Design review of a minibinder against a Symmachiella PilZ domain

The target is a PilZ domain-containing protein from Symmachiella.

Target sequence: MVIANSQDQKIELQNYLQRLTDATDPQPANIVELRIEERLSRTLPTLVAPWGENGPAIDQAMFVVTKNLSATGVSLISQTGIETENLLMVLLNQSEFRFLKGLVRYRRPIDGGFVQVGVELERIVDPCEFPKLLQLAKLIARLNRS

Starting binder sequence: SEEEEEEEEEELLEKLLGNIRANLRYFFRNLKKEDGDDDDDEGKAIRKRLFWLFNRLAKNNPIVREVLKEEEEEEEQ

Here is the predicted structure of the unmutated complex.
């Protein structure tokens, strides 16, 4: 089912990001240099997968982490530049998660062999749109339970 | 049949878990790489954030704990 109003989709996404930010553990207060890079930031484990012509290619999912969250997007720290333009993304910090579709906007190499990848978040994806997302949800539940 | 569908689903889940474990191992190995003499302040700060994250994840995630344990044992050899 497609959300019919683009403003409603944007509001739902923004509400999810706000809840996620509120639910994430506070940053350590006494790390000065990390604090400068982590100001307004959340470091979350994340799965990303390419979004191909037939939907998300979950068999190519890989682990990355977020650097920060903004009102419209996420920056990621990855070992690769993430070669595709469209991504499935899942932020893995809580038992509550959402499947997100994002659009890669930039890639910036970081010393130490990592790449910062800027992603504009487009929408929350209903897992019923793609049967394999239900299977990925089972995997995520196993990862979150320890 | 239902039995065949259950087997196919479990095979997919096992493949996904294997891919994620391999990716975590590669991520952790790159994080422990000792080329940090040339890292700028941003690279050093990111490594500290990633170590902080992985230590937190290992408390509650047996897959992450297993990967970190395996990497520590390989380094000691």
């Amino acid at each position: 089912m497609v959300i019919a109003n683009s403003q409603d989709q944007k509001i739902e996404l923004q509400n999810y990001l706000q809840r996620l930010t509120d639910a994430t553990d506070p940053q350590p207060a006494n790390i000065v240099e990390l604090r400068i890079e982590e100001r307004l930031s959340r470091t979350l484990p994340t799965l990303v997968a390419p979004w191909g012509e037939n939907g998300p290619a979950i068999d190519q999912a890989m682990f990355v982490v977020t650097k920060n969250l903004s009102a419209t997007g996420v920056s990621l720290i990855s070992q690769t530049g993430i070669e595709t333009e469209n991504l499935l993304m899942v932020l893995l910090n809580q038992s509550e998660f959402r499947f997100l579709k994002g659009l890669v906007r930039y890639r910036r190499p970081i010393d130490g062999g990592f790449v910062q990848v800027g992603v504009e978040l487009e929408r929350i994806v209903d897992p019923c749109e793609f049967p394999k997302l239900l299977q990925l949800a089972k995997l995520i539940a196993r990862l979150n339970r320890s | 049949s239902e039995e065949e569908e259950e087997e196919e689903e479990e095979e997919l889940l096992e493949k996904l878990l294997g891919n994620i474990r391999a990716n975590l191992r590669y991520f952790f190995r790159n994080l422990k790489k000792e080329d940090g003499d040339d890292d700028d302040d941003e690279g050093k700060a990111i490594r500290k954030r990633l170590f902080w994250l992985f230590n937190r994840l290992a408390k509650n995630n047996p897959i992450v704990r297993e990967v970190l344990k395996e990497e520590e044992e390989e380094e000691e050899q």

Every structure described here, and every gain, loss or tie, is a computed estimate rather than a measurement.

With p.Leu16Ile/p.Asn60Gln, the binder is predicted to rank above the starting design. In the first helix, Ile16 keeps leucine's hydrophobic contact with target Ile58 and Leu139 but leaves target Asp59, which binder Leu12 now reaches. Binder Asn19 gains a hydrogen bond to the backbone of target Ala61, while Gln60, like the asparagine before it, only grazes target Ser146. The branched isoleucine may seat the helix better, although neither substitution is tested alone. This design becomes the template, the best so far and the base for further substitutions.

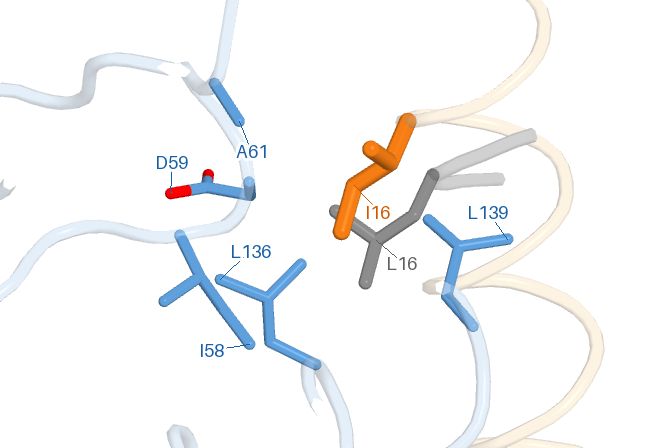
The p.Leu16Ile site near target Ile58, Asp59 and Leu139, with the old side chain gray, the new one orange and target residues blue. Here and below, any dashes link polar atoms that lie close in one sampled model; the text follows the consensus of the predictions, so the two can differ.

In predicted binding, the p.Glu10Phe/p.Leu24Glu variant is severely impaired. It cannot be placed reliably on the target, so only the old contacts offer clues. Binder Glu10 forms a salt bridge with target Arg142, and binder Leu24 rests against target Phe63. Removing the charge pair could hurt, as could pushing a carboxylate against an aromatic ring. The template stays.

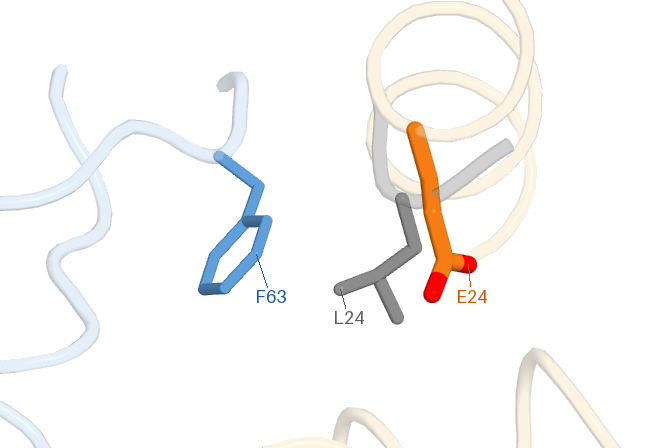
The p.Leu24Glu site beside target Phe63.

The computed effect of p.Phe27Pro/p.Ile46Leu is strongly detrimental, and no dependable complex emerges. In the template, binder Phe27 covers target Phe63, Val64, Ile77, Ser78 and Phe114, and binder Ile46 also meets target Ile77. Proline removes that broad aromatic surface and lacks the backbone hydrogen a helix needs, making it a likelier cause than the conservative leucine.

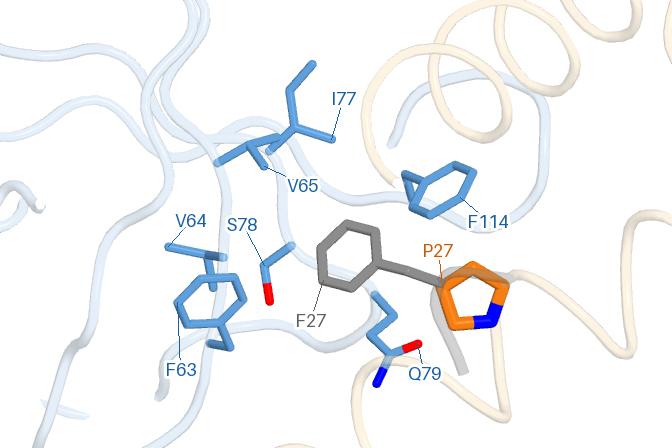
The p.Phe27Pro site among target Phe63, Val64, Ile77 and Phe114.

With p.Lys15Tyr/p.Ile16Leu, the binder likely ranks far below the template. Its position on the target becomes uncertain. Tyrosine cannot reproduce the salt bridge from binder Lys15 to target Asp59, and the reversion at 16 alters the contact with target Ile58 and Leu139. Because the starting design accommodates Leu16, suspicion falls mainly on the tyrosine.

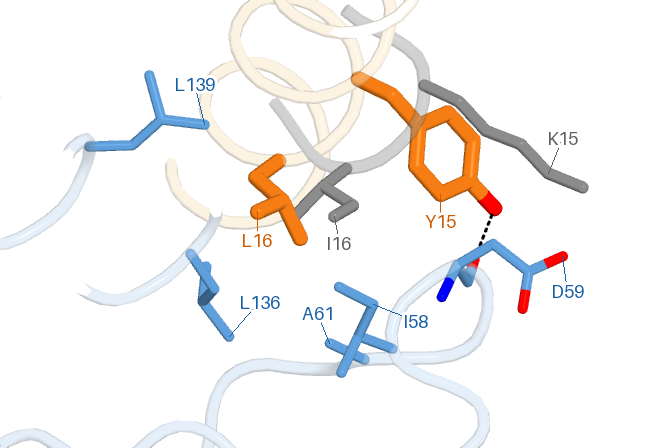
The p.Lys15Tyr/p.Ile16Leu sites near target Ile58, Asp59 and Leu139.

Binding of the p.Glu10Asp/p.Ile20Leu variant is predicted to be impaired. The shorter Asp10 loses the salt bridge to target Arg142. Leu20 keeps isoleucine's contact with target Leu47 and adds target Met62 and Phe63, but neighbouring binder Asn19 loses its bond to target Ala61. A side chain that touches more residues does not necessarily fit better, and here it may displace the helix.

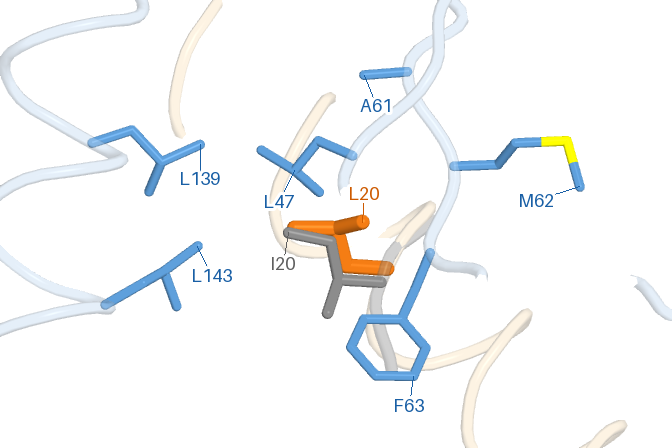
The p.Ile20Leu site near target Leu47, Met62 and Phe63.

The modelled effect of p.Leu13Gln/p.Asn19Ser is detrimental. Gln13 stays against target Leu139, as leucine does, and adds a hydrogen bond to target Arg142. Ser19 holds the backbone of target Ala61 but lets go of target Asp59, whereas the asparagine amide bridges both. Losing that bridge plausibly outweighs the new bond.

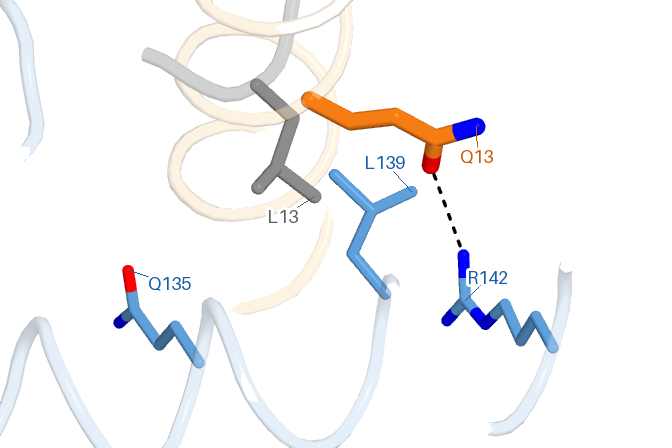
The p.Leu13Gln site near target Gln135, Leu139 and Arg142.

With p.Glu34His/p.Gln60His, the binder likely ranks alongside the template. In the loop after the first helix, His34 keeps glutamate's contact with target Gly112 and adds a hydrogen bond to its backbone. His60 remains at the fringe, near target Ser146. Binder Asn23 loses contact with target Gln79 and binder Tyr26 loses its bond to target Gly113, so these peripheral contacts appear interchangeable. Neither histidine is carried forward.

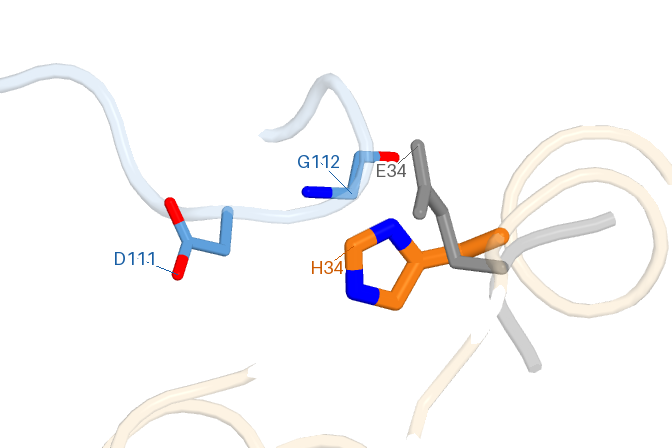
The p.Glu34His site near target Asp111 and Gly112.

In predicted binding, the p.Lys15Leu/p.Glu42Val variant is greatly impaired. Leu15 only brushes target Asp59, giving up lysine's salt bridge. At the start of the second helix, Val42 makes no lasting contact, whereas Glu42 pairs with target Lys67 and Arg108. Both substitutions put hydrocarbon opposite charged target residues, which probably explains the decline, though their shares are unknown.

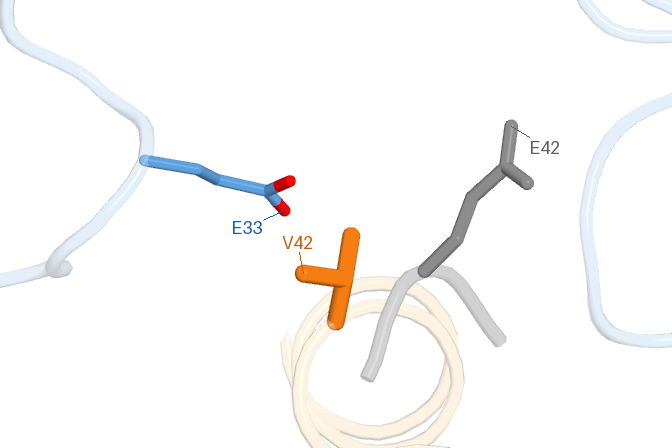
The p.Glu42Val site with target Glu33, the old binder overlaid on the new pose.

The predicted effect of p.Leu24Arg/p.Arg47Val is strongly detrimental. No trustworthy binding arrangement is found. Binder Arg47 has only a marginal contact with target Gly112 to lose, while Leu24 lies against target Phe63. Charges of both signs at binder position 24 have now accompanied a large drop, suggesting that it needs a hydrophobic residue, although each came with another substitution.

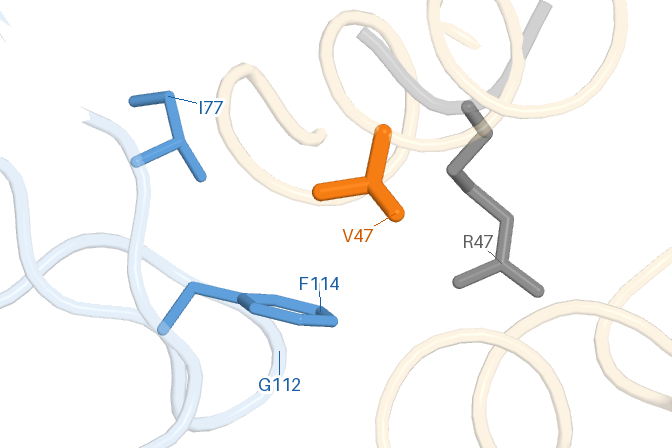
The p.Arg47Val site near target Ile77, Gly112 and Phe114.

With p.Glu14Lys/p.Phe54Ala, the binder is expected to rank below the template. Lys14 loses glutamate's faint contact with target Arg142 and brings a like charge to that area. Ala54, in the second helix, is too short to reach target Phe63 as phenylalanine does. The missing ring is the more substantial change and probably leaves a gap in the hydrophobic interface.

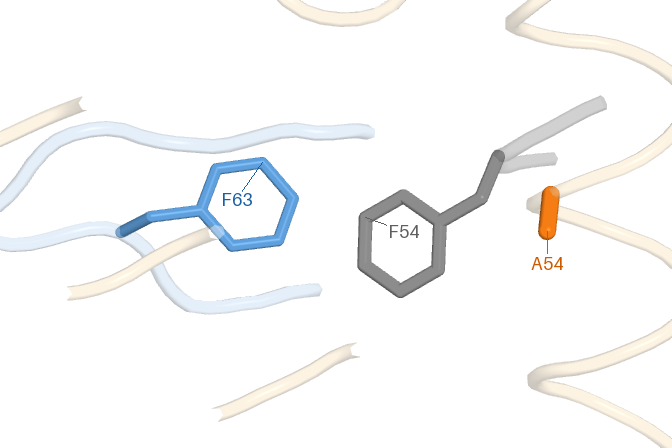
The p.Phe54Ala site beside target Phe63.

Modelled binding of the p.Leu53Lys/p.Phe54Met variant is impaired. Binder Leu53 lies across target Thr43, Pro45 and Val65. Lys53 retains only the threonine, with which it forms a hydrogen bond, and Met54 still meets target Phe63. A polar bond seems poor compensation for uncovering the proline and valine, though flexible methionine may also fit less well than a ring.

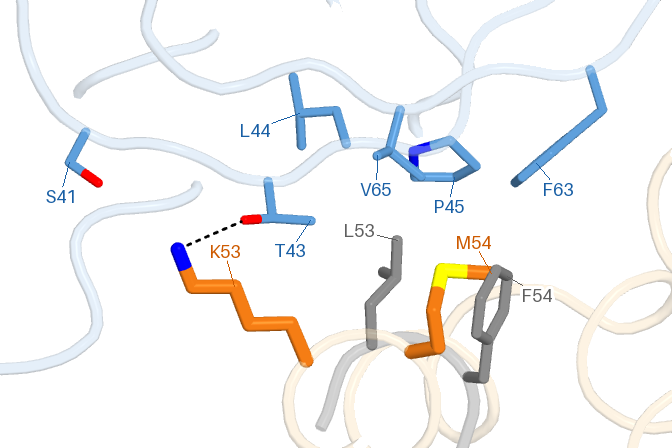
The p.Leu53Lys/p.Phe54Met sites near target Thr43, Pro45, Phe63 and Val65.

The computed effect of p.Leu17Glu/p.Arg49Tyr is detrimental. Tyr49 trades arginine's hydrogen bond to target Ser41 for bonds to target Gln27 and Thr43 and the backbone of target Thr66 and Lys67. Glu17 leaves target Leu139, leucine's partner, and lies against target Leu143. The cost of placing a charge on this hydrophobic helix face may exceed anything the tyrosine adds.

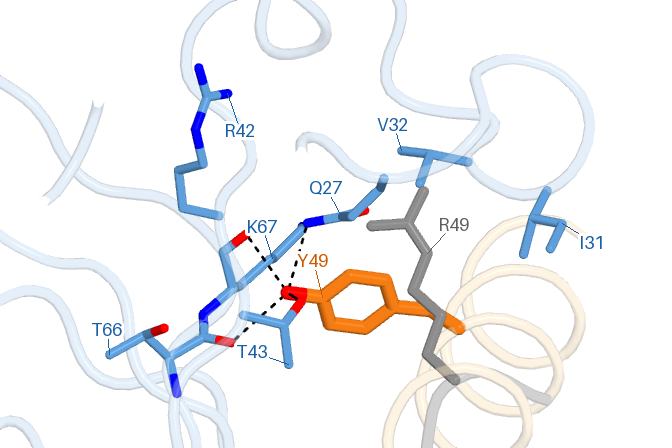
The p.Arg49Tyr site near target Gln27, Thr43, Thr66 and Lys67.

With p.Leu13Ser/p.Asn30Tyr, the binder likely ranks above the template. Tyr30, late in the first helix, keeps asparagine's contact with target Phe114 and extends over target Gly112, where the absence of a side chain leaves room for a flat ring. Ser13 has only slight contact with target Leu139 and Arg142, so the tyrosine is the more plausible source of the gain. Binder Lys15 loses its salt bridge to target Asp59, suggesting that this bridge is not essential. Both substitutions enter the template.

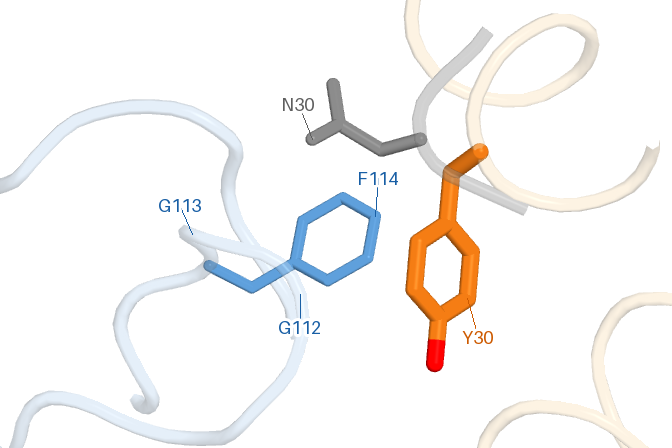
The p.Asn30Tyr site near target Gly112, Gly113 and Phe114.

In predicted binding, the p.Leu17Phe/p.Asn19Glu variant is severely impaired, and its placement is unresolved. Binder Leu17 fits against target Leu139 and Leu143, where phenylalanine may be too bulky. Binder Asn19 bonds to the backbone of target Asp59 and Ala61. Glutamate cannot donate hydrogen bonds as an amide does, and it puts a negative charge near that aspartate. Either change could be responsible.

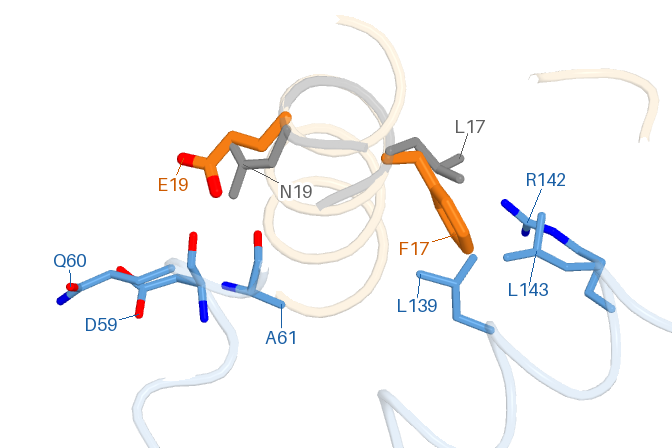
The p.Leu17Phe/p.Asn19Glu variant overlaid on the template's pose, near target Asp59, Ala61, Leu139 and Leu143.

The modelled effect of p.Tyr26Ile/p.Asn61Lys is favorable. Ile26 preserves tyrosine's contacts with target Gln79 and Phe114 but gives up a hydrogen bond to the backbone of target Gly112. Binder Tyr30 gains a bond to target Asp111, perhaps because its smaller neighbour lets it settle. In the loop before the third helix, Lys61 hydrogen-bonds to target Asn144, where asparagine merely skims target Leu143. Either end of the interface could supply the gain, and the pair is carried into the template.

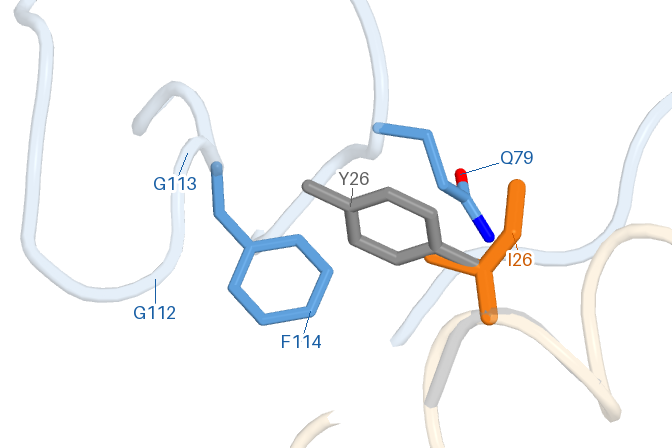
The p.Tyr26Ile site near target Gln79, Gly112 and Phe114.

With p.Asp41Glu/p.Leu68Arg, the binder is predicted to rank far below the template. No reliable complex is obtained, and the contacts do not explain why, since neither original residue steadily touches the target. Arg68 might disturb the packing of the binder's third helix, or Glu41 the start of its second.

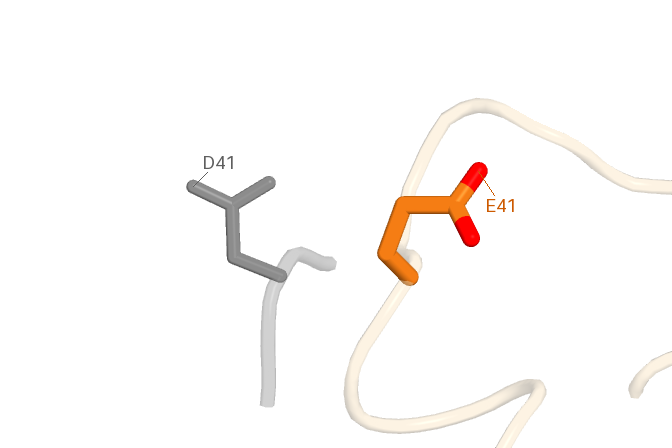
The p.Asp41Glu site, with the variant overlaid on the template's pose and no target residue close enough to draw.

Predicted binding of the p.Glu4Pro/p.Ile26Ala variant is essentially unchanged. Binder position 4 stays clear of the target, and proline is generally easier to accommodate in a helix's first turn than in its middle. Ala26 keeps the contact with target Gln79 and drops target Phe114, while binder Phe27 picks up target Ile77. Bulk at position 26 therefore seems unnecessary. The template is retained.

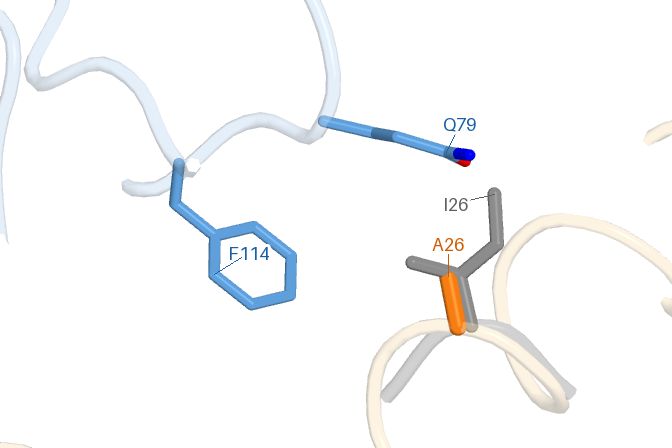
The p.Ile26Ala site near target Gln79 and Phe114.

The computed effect of p.Trp52Tyr/p.Gln60His is neutral. Binder Trp52 touches target Asp25, Pro28 and Thr43, but the smaller Tyr52 holds none of them consistently. His60 again sits loosely by target Ser146. The tryptophan apparently contributes less than its footprint suggests, although a new contact between binder Ile46 and target Ile77 may offset the loss. Neither substitution is kept.

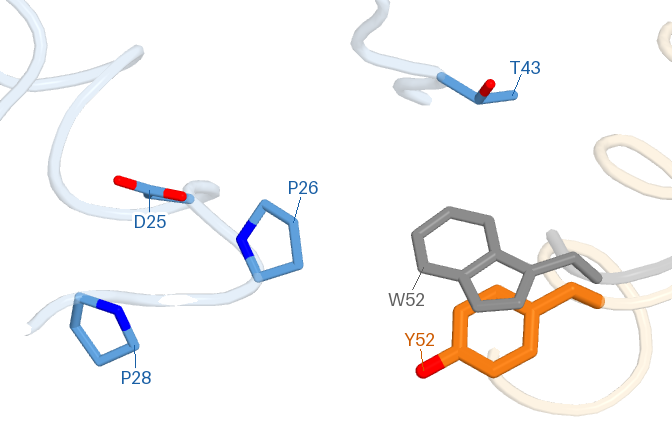
The p.Trp52Tyr site near target Asp25, Pro28 and Thr43.

With p.Lys48Tyr/p.Leu50Ala, the binder likely ranks below the template. Binder position 48 stays peripheral, moving from a glancing contact with target Asn30 to one with target Pro28. Ala50 loses leucine's hold on target Val65, and binder Arg49 detaches from target Lys67. The lost hydrophobic volume is the likelier cause, and a new salt bridge from binder Arg47 to target Asp111 does not rescue the design.

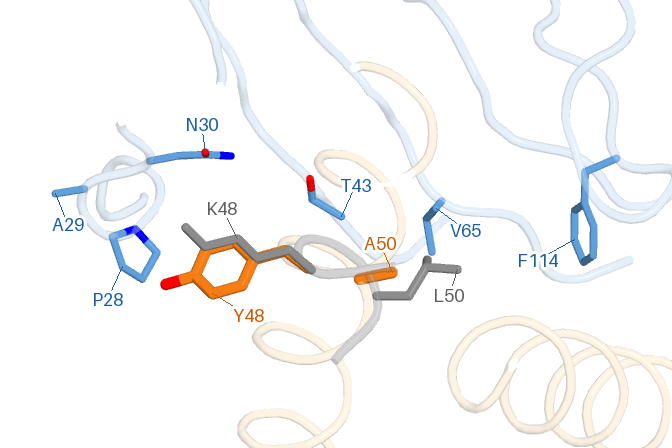
The p.Lys48Tyr/p.Leu50Ala sites near target Pro28, Asn30, Thr43 and Val65.

The best design overall is the template completed by p.Tyr26Ile/p.Asn61Lys, which carries p.Leu13Ser/p.Leu16Ile/p.Tyr26Ile/p.Asn30Tyr/p.Asn60Gln/p.Asn61Lys. It has a confidently modelled interface and is predicted to bind far better than the starting design.

Final binder sequence: SEEEEEEEEEELSEKILGNIRANLRIFFRYLKKEDGDDDDDEGKAIRKRLFWLFNRLAKQKPIVREVLKEEEEEEEQ

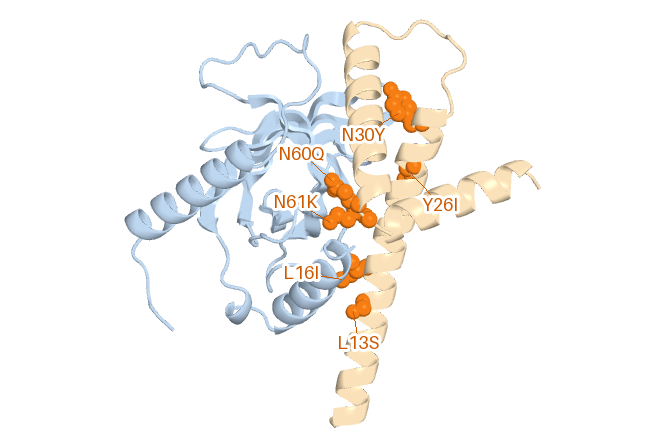
The final complex, with the target pale blue, the binder pale orange and side chains that differ from the start as orange spheres.

The predictions favor a hydrophobic centre with well-matched polar residues around it, though every preference is inferred from paired substitutions. On the target's strands, Phe63 and Val65 are best covered by aromatic rings at binder positions 27 and 54 and leucines at 24, 50 and 53. Binder Ile16, Leu17 and Ile20 supply medium-sized aliphatic side chains for target Ile58, Leu139, Leu143 and Leu47. Around this centre, the models favor an amide at binder position 19 for the backbone of target Asp59 and Ala61, an acid at 42 for target Lys67 and Arg108, tyrosine at 30 by target Asp111, Gly112 and Phe114, and lysine at 61 for target Asn144. Binder Lys15 is worth keeping beside target Asp59, while positions 26, 52 and 60 appear more tolerant.

The predictions disfavor charges at binder positions 17, 24 and 53, alanine at 50 or 54, and proline in mid-helix. They also argue against trading hydrophobic coverage for extra hydrogen bonds, and against assuming that a residue away from the target, such as binder Asp41 or Leu68, is free to change.